# Side-chain replacements in a minibinder against UPF0235 protein AAW51_1054

The starting design is an 83-residue helical minibinder that lies across strands and loops of its target, UPF0235 protein AAW51_1054 from Pseudomonadota. Every structure and effect described here is computed, and none rests on a binding measurement.

Target sequence: MDPVLPAYLRRSRRGLEIDVSVVPNASRTQCVGLHDGALRVRLQAPPVDGKANEALLRWVAERLGLPRGQVELLRGQTSRRKTVLACCPDDEALANAMQRLAPEG

Starting design: MSEEELERLAIRILEDFIARALAEGNEDFDGEEVYRKAAKVLARASGMSEDEAFEYLLDVLFKGFWREIYRRARREARRLRRQ

The binder's Tyr35, Phe54 and Leu58 gather around target Val23, while its Phe62 and Trp66 meet a surface that includes target Pro24, Pro47 and Val48. Binder Gly31 forms a backbone hydrogen bond with target Asn25. Salt bridges join binder Asp30 and Glu32 to target Arg42, and binder Glu55 and Asp59 to target Arg80.

## Aspartate in place of Glu55

Aspartate in place of binder Glu55 is predicted to strengthen binding and is carried forward. Both acids reach from the third helix to hydrogen-bond with target His35 and pair with Arg40 and Arg80. The shorter chain may hold its charge more steadily, but the contacts themselves do not explain the gain.

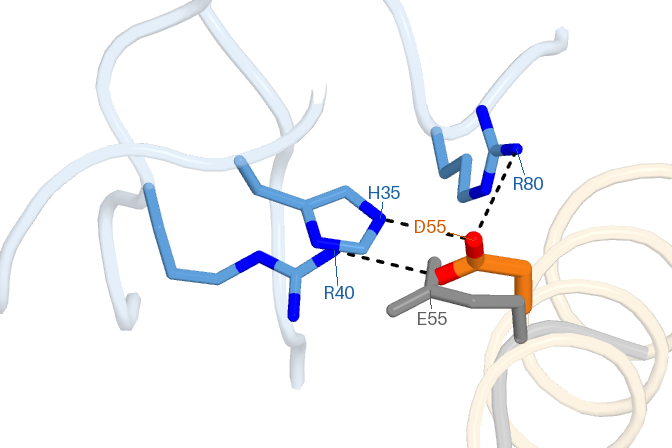
Aspartate (orange) in place of Glu55 (gray), with target His35, Arg40 and Arg80 in blue. Here and below, any dashes link polar atoms that lie close in one sampled model; some don't hold up in repeat predictions, and the text doesn't count them.

## Serine, tryptophan, valine and histidine in place of Asp30, Tyr35, Phe62 and Arg67

Together, binder Ser30, Trp35, Val62 and His67 score far below the best design so far. No reliable pose emerges. The replacements remove charged partners of target Arg42 and Asp49 and reshape the side chains covering Pro24, but their effects cannot be separated.

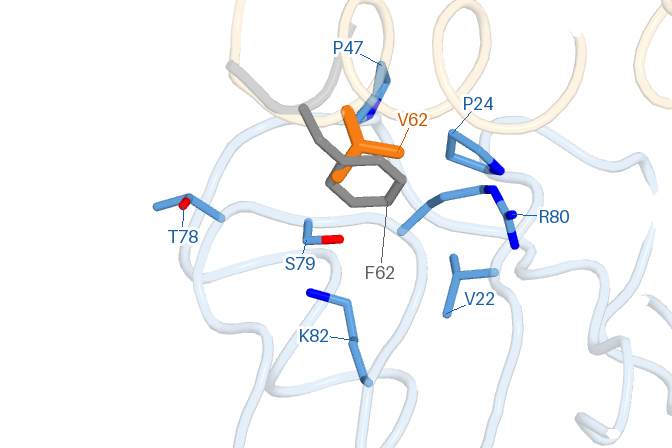
Valine in place of Phe62, with target Val22, Pro24, Pro47, Thr78, Ser79, Arg80 and Lys82.

## Phenylalanine in place of Asp30

Phenylalanine at binder loop position 30 is predicted to weaken binding greatly. The aspartate hydrogen-bonds to target Ser27 and pairs with Arg42, whereas the ring rests against Asn25. Neighbouring binder Gly31 loses its backbone bond to that asparagine, suggesting that the bulky ring disturbs how this segment sits.

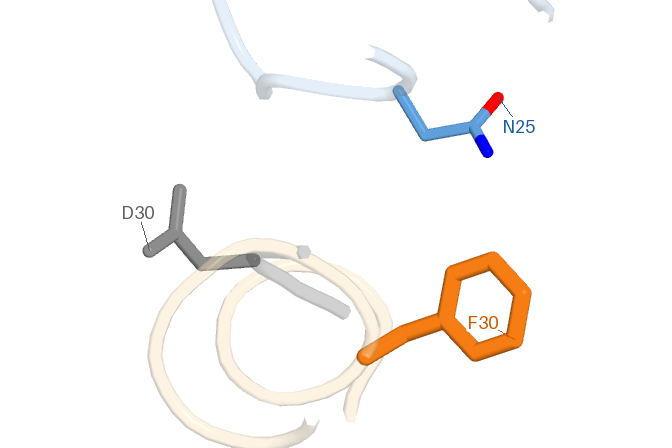
Phenylalanine in place of Asp30, with target Asn25 and the old binder laid onto the new pose.

## Tyrosine in place of Phe62

With tyrosine at position 62 in its third helix, the binder ranks far lower. The ring keeps most of its target neighbours, including Val22, Pro24 and Pro47, but exchanges Ala52 and Lys82 for Val48. A hydroxyl is plausibly costly to accommodate in this largely nonpolar site.

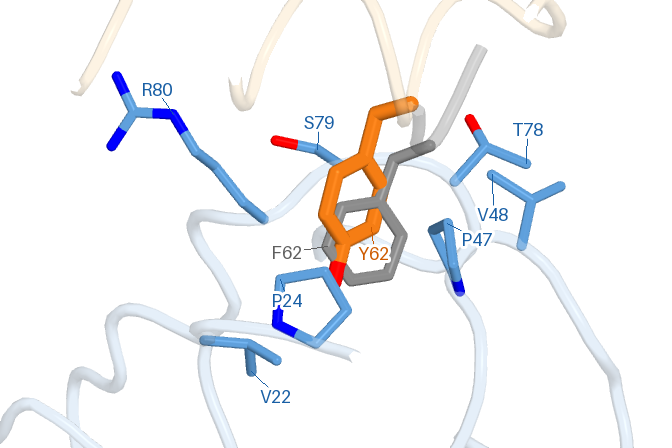
Tyrosine in place of Phe62, with target Val22, Pro24, Pro47, Val48, Thr78, Ser79 and Arg80.

## Valine in place of Trp66

Valine at position 66, in the binder's fourth helix, is predicted to be strongly deleterious. Tryptophan spans target Asn25, Pro46, Pro47 and Val48, while valine reaches only Pro47 and Val48. The small branched side chain probably covers too little of this loop.

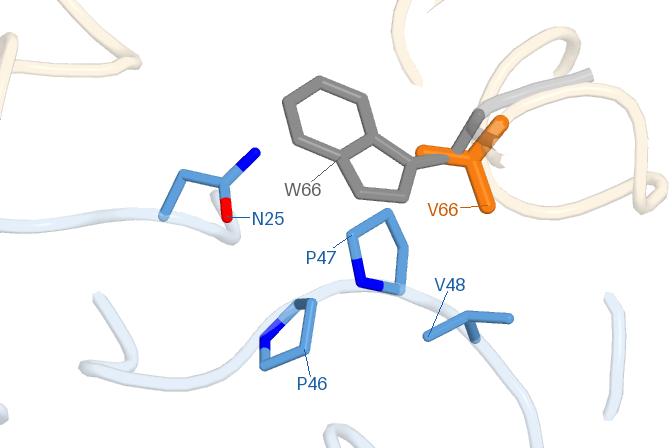
Valine in place of Trp66, with target Asn25, Pro46, Pro47 and Val48.

## Tyrosine in place of Trp66

Tyrosine at the same position scores above the best design so far and is kept alongside Asp55. It gives up target Asn25 but still covers Pro46, Pro47 and Val48, and binder Asp59 gains a hydrogen bond to the backbone of target Arg80. Aromatic faces stack well on prolines, which may explain the contrast with valine.

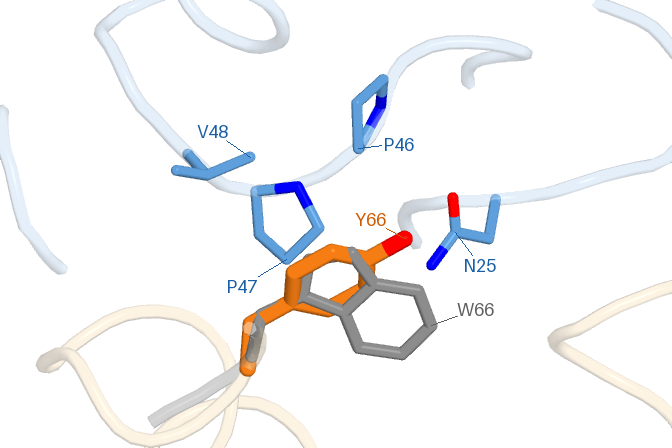
Tyrosine in place of Trp66, with target Asn25, Pro46, Pro47 and Val48.

## Isoleucine in place of Phe54

This round puts isoleucine at binder position 54, and the design ranks lower. Phenylalanine extends from the third helix to target Val23 and Arg40, whereas isoleucine makes no lasting contact. Hydrophobic character without the ring's reach appears insufficient.

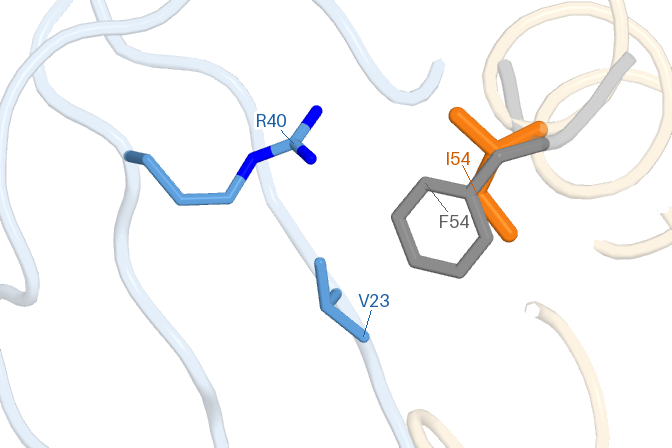
Isoleucine in place of Phe54, with target Val23 and Arg40.

## Histidine in place of Phe62

Histidine at binder position 62 is predicted to weaken binding. The smaller, more polar ring occupies the same site but loses target Ala52 and Lys82. As with tyrosine, the result suggests that polar groups suit this site poorly.

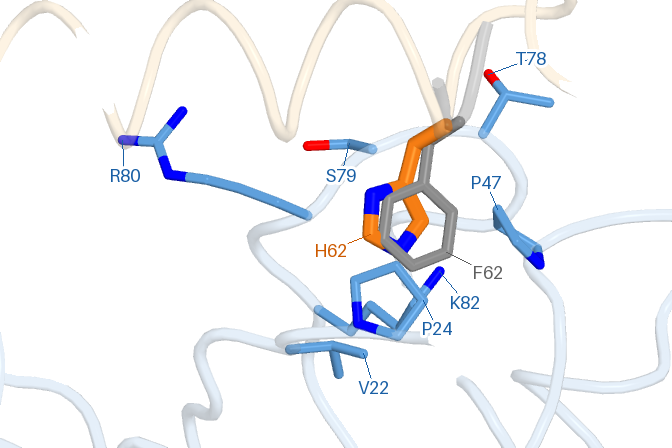
Histidine in place of Phe62, with target Val22, Pro24, Pro47, Thr78, Ser79, Arg80 and Lys82.

## Proline, arginine, asparagine and valine in place of Asp30, Glu32, Arg36 and Phe62

A binder carrying Pro30, Arg32, Asn36 and Val62 ranks far lower. It cannot be placed on the target with confidence. Any relief from removing a positive charge near target Arg40 may be outweighed by losing the acids beside target Arg42, adding a like charge there and shrinking binder residue 62. No single cause is isolated.

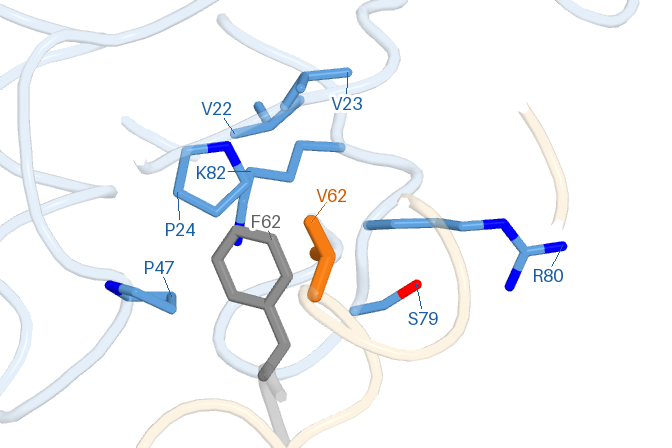
Valine in place of Phe62, with target Val22, Val23, Pro24, Pro47, Ser79, Arg80 and Lys82.

## Threonine in place of Asp59

Threonine at position 59, in the binder's third helix, is predicted to be deleterious. Aspartate engages both the charge and the backbone of target Arg80, which threonine only grazes. Losing these polar interactions is the likely cost.

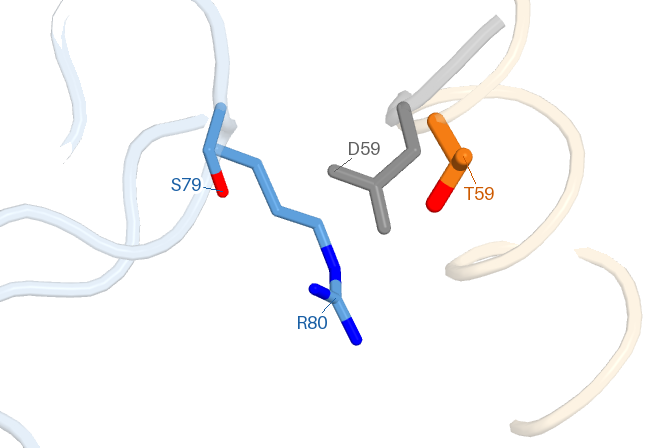
Threonine in place of Asp59, with target Ser79 and Arg80.

## Arginine in place of Tyr70

Arginine at position 70, in the binder's fourth helix, is predicted to be neutral and is not kept. By this stage the tyrosine merely brushes target Asn25, and arginine finds no consistent partner, so little seems to be at stake. Binder Asp30 also loses contacts with target Ser27, without evident penalty.

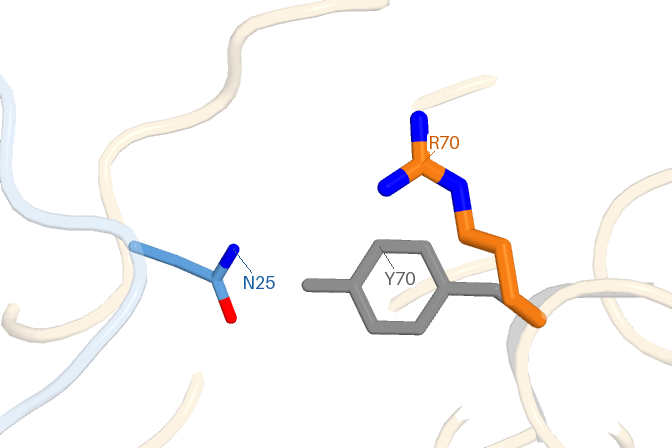
Arginine in place of Tyr70, with target Asn25.

## Phenylalanine, methionine, leucine and serine in place of Tyr35, Leu61, Phe62 and Tyr66

The combination of binder Phe35, Met61, Leu62 and Ser66 scores far below the best design so far. Phe35 lacks the hydroxyl that bonded to target Asn25, Leu62 loses target neighbours including Val22 and Pro24, and Ser66 leaves target Pro46 and Val48. Met61 leans on target Pro47 and Ser66 bonds to its backbone, but these gains apparently cannot offset such widespread losses.

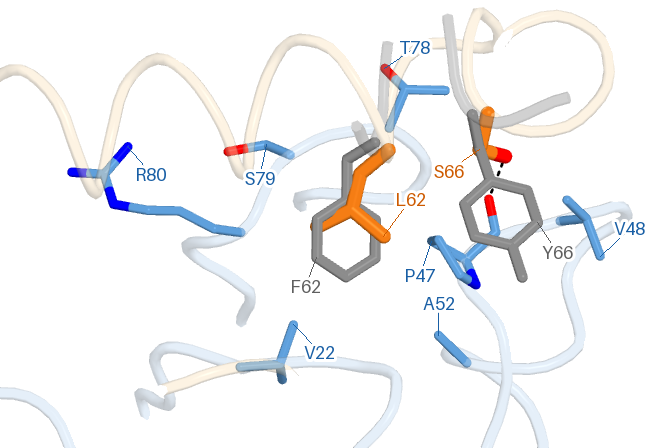
Leucine and serine in place of Phe62 and Tyr66, with target Val22, Pro47, Val48, Ala52, Thr78, Ser79 and Arg80.

## Glycine in place of Asp59

With glycine at position 59, the binder ranks lower. The salt bridge and hydrogen bond to target Arg80 disappear again. Glycine may also loosen the helix, but the similar result with threonine points to the missing carboxylate.

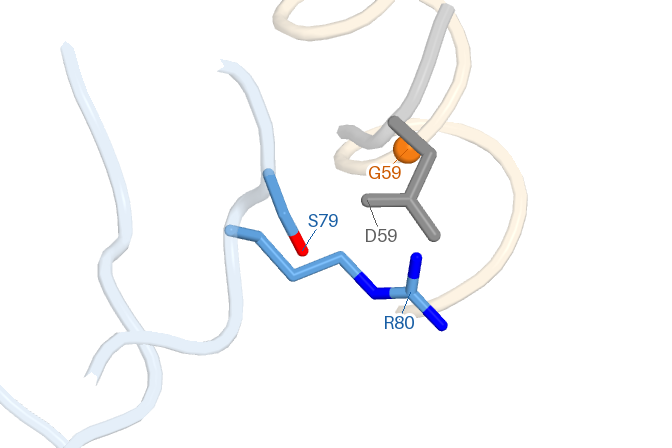
Glycine in place of Asp59, with target Ser79 and Arg80.

## Alanine in place of Glu32

Alanine at position 32, in the binder's second helix, scores about level with the best design so far and is not adopted. Glutamate lies against target Val23 and pairs with Arg42, whereas alanine simply touches Arg42. Binder Asp30 loses its salt bridge too, so charge pairing with this arginine appears dispensable.

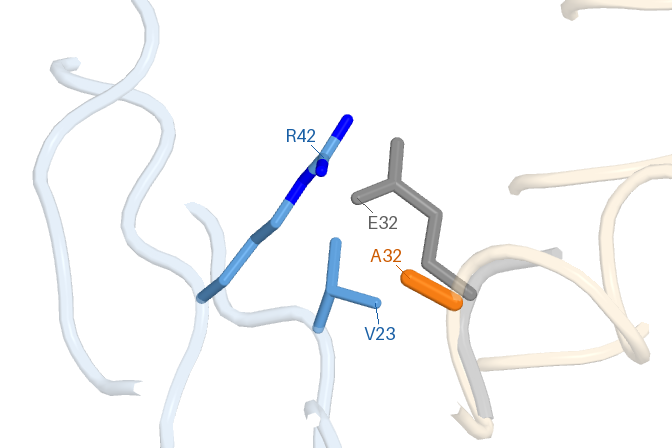
Alanine in place of Glu32, with target Val23 and Arg42.

## Valine, valine, leucine and tryptophan in place of Ala21, Leu61, Phe62 and Tyr66

Together, binder Val21, Val61, Leu62 and Trp66 are predicted to be beneficial, and all are carried forward. Val61 settles against target Pro47, which leucine only skimmed. Leu62 keeps target Val22, Pro24, Pro47, Ser79 and Arg80, while Trp66 trades target Pro46 for Asn25. Val21, in the first helix, has no persistent target contact.

Binder Tyr35 also gains contact with target Val23 and a hydrogen bond to the Pro24 backbone. No replacement can be credited alone, and leucine's different showing here and beside Ser66 suggests that its neighbours matter.

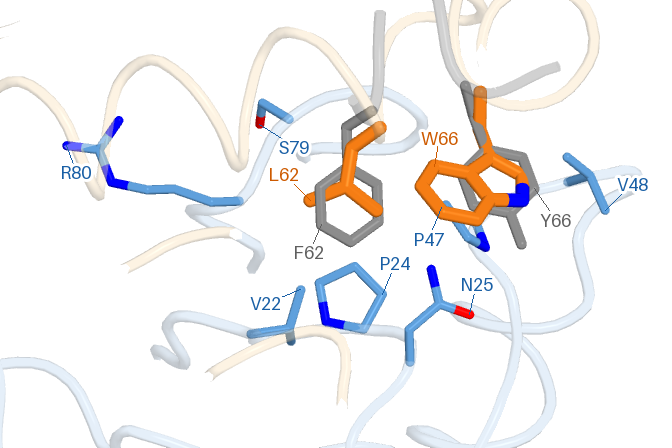
Leucine and tryptophan in place of Phe62 and Tyr66, with target Val22, Pro24, Asn25, Pro47, Val48, Ser79 and Arg80.

## Methionine, lysine, methionine and leucine in place of Phe54, Leu58, Leu62 and Trp66

Introducing Met54, Lys58, Met62 and Leu66 into the binder is predicted to weaken binding greatly. The pose is too uncertain to assign new contacts. Plausibly, removing the rings over target Val23 and Pro47 combines badly with placing a positive charge where binder Leu58 met target Val23 and Arg80.

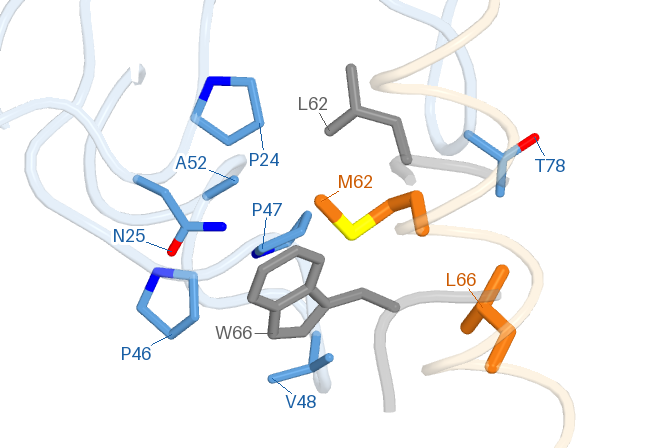
Methionine and leucine in place of Leu62 and Trp66, laid onto the earlier design's pose, with target Pro24, Asn25, Pro46, Pro47, Val48, Ala52 and Thr78.

## The resulting design and what the target favors

The best design overall carries Val21, Asp55, Val61 and Leu62, with the original Trp66 restored. It ranks far higher than the start, and its interface is predicted with confidence.

Final design: MSEEELERLAIRILEDFIARVLAEGNEDFDGEEVYRKAAKVLARASGMSEDEAFDYLLDVVLKGFWREIYRRARREARRLRRQ

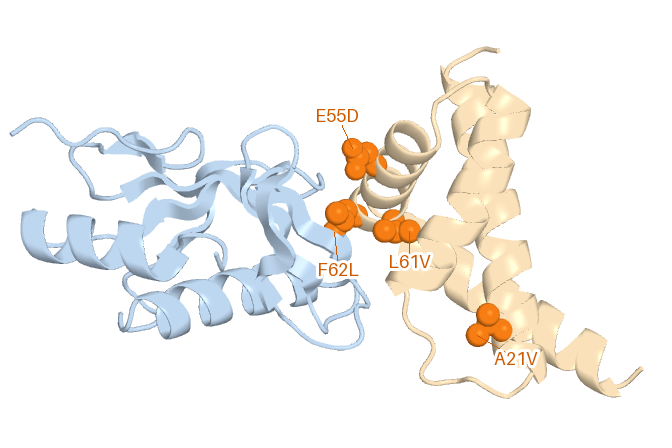
The whole final complex, with the target pale blue, the binder pale orange and side chains that differ from the start as orange spheres.

The predictions favor a nonpolar centre. Binder Phe54 and Leu58 cover target Val23, and position 62 suits phenylalanine or, with suitable neighbours, leucine against target Val22, Pro24 and Pro47. Binder position 66 favors tyrosine or tryptophan over target Pro47 and Val48.

Around this centre, the favored designs place aspartates at binder positions 55 and 59, facing target Arg40 and Arg80, and preserve hydrogen bonds from binder Gly31 and Tyr35 to target Asn25. Binder positions 32 and 70 appear more tolerant, although each is tested alone only once. The predictions argue against polar rings at 62, a small side chain at 66, a shorter reach at 54, loss of the acid at 59 and a bulky ring at 30.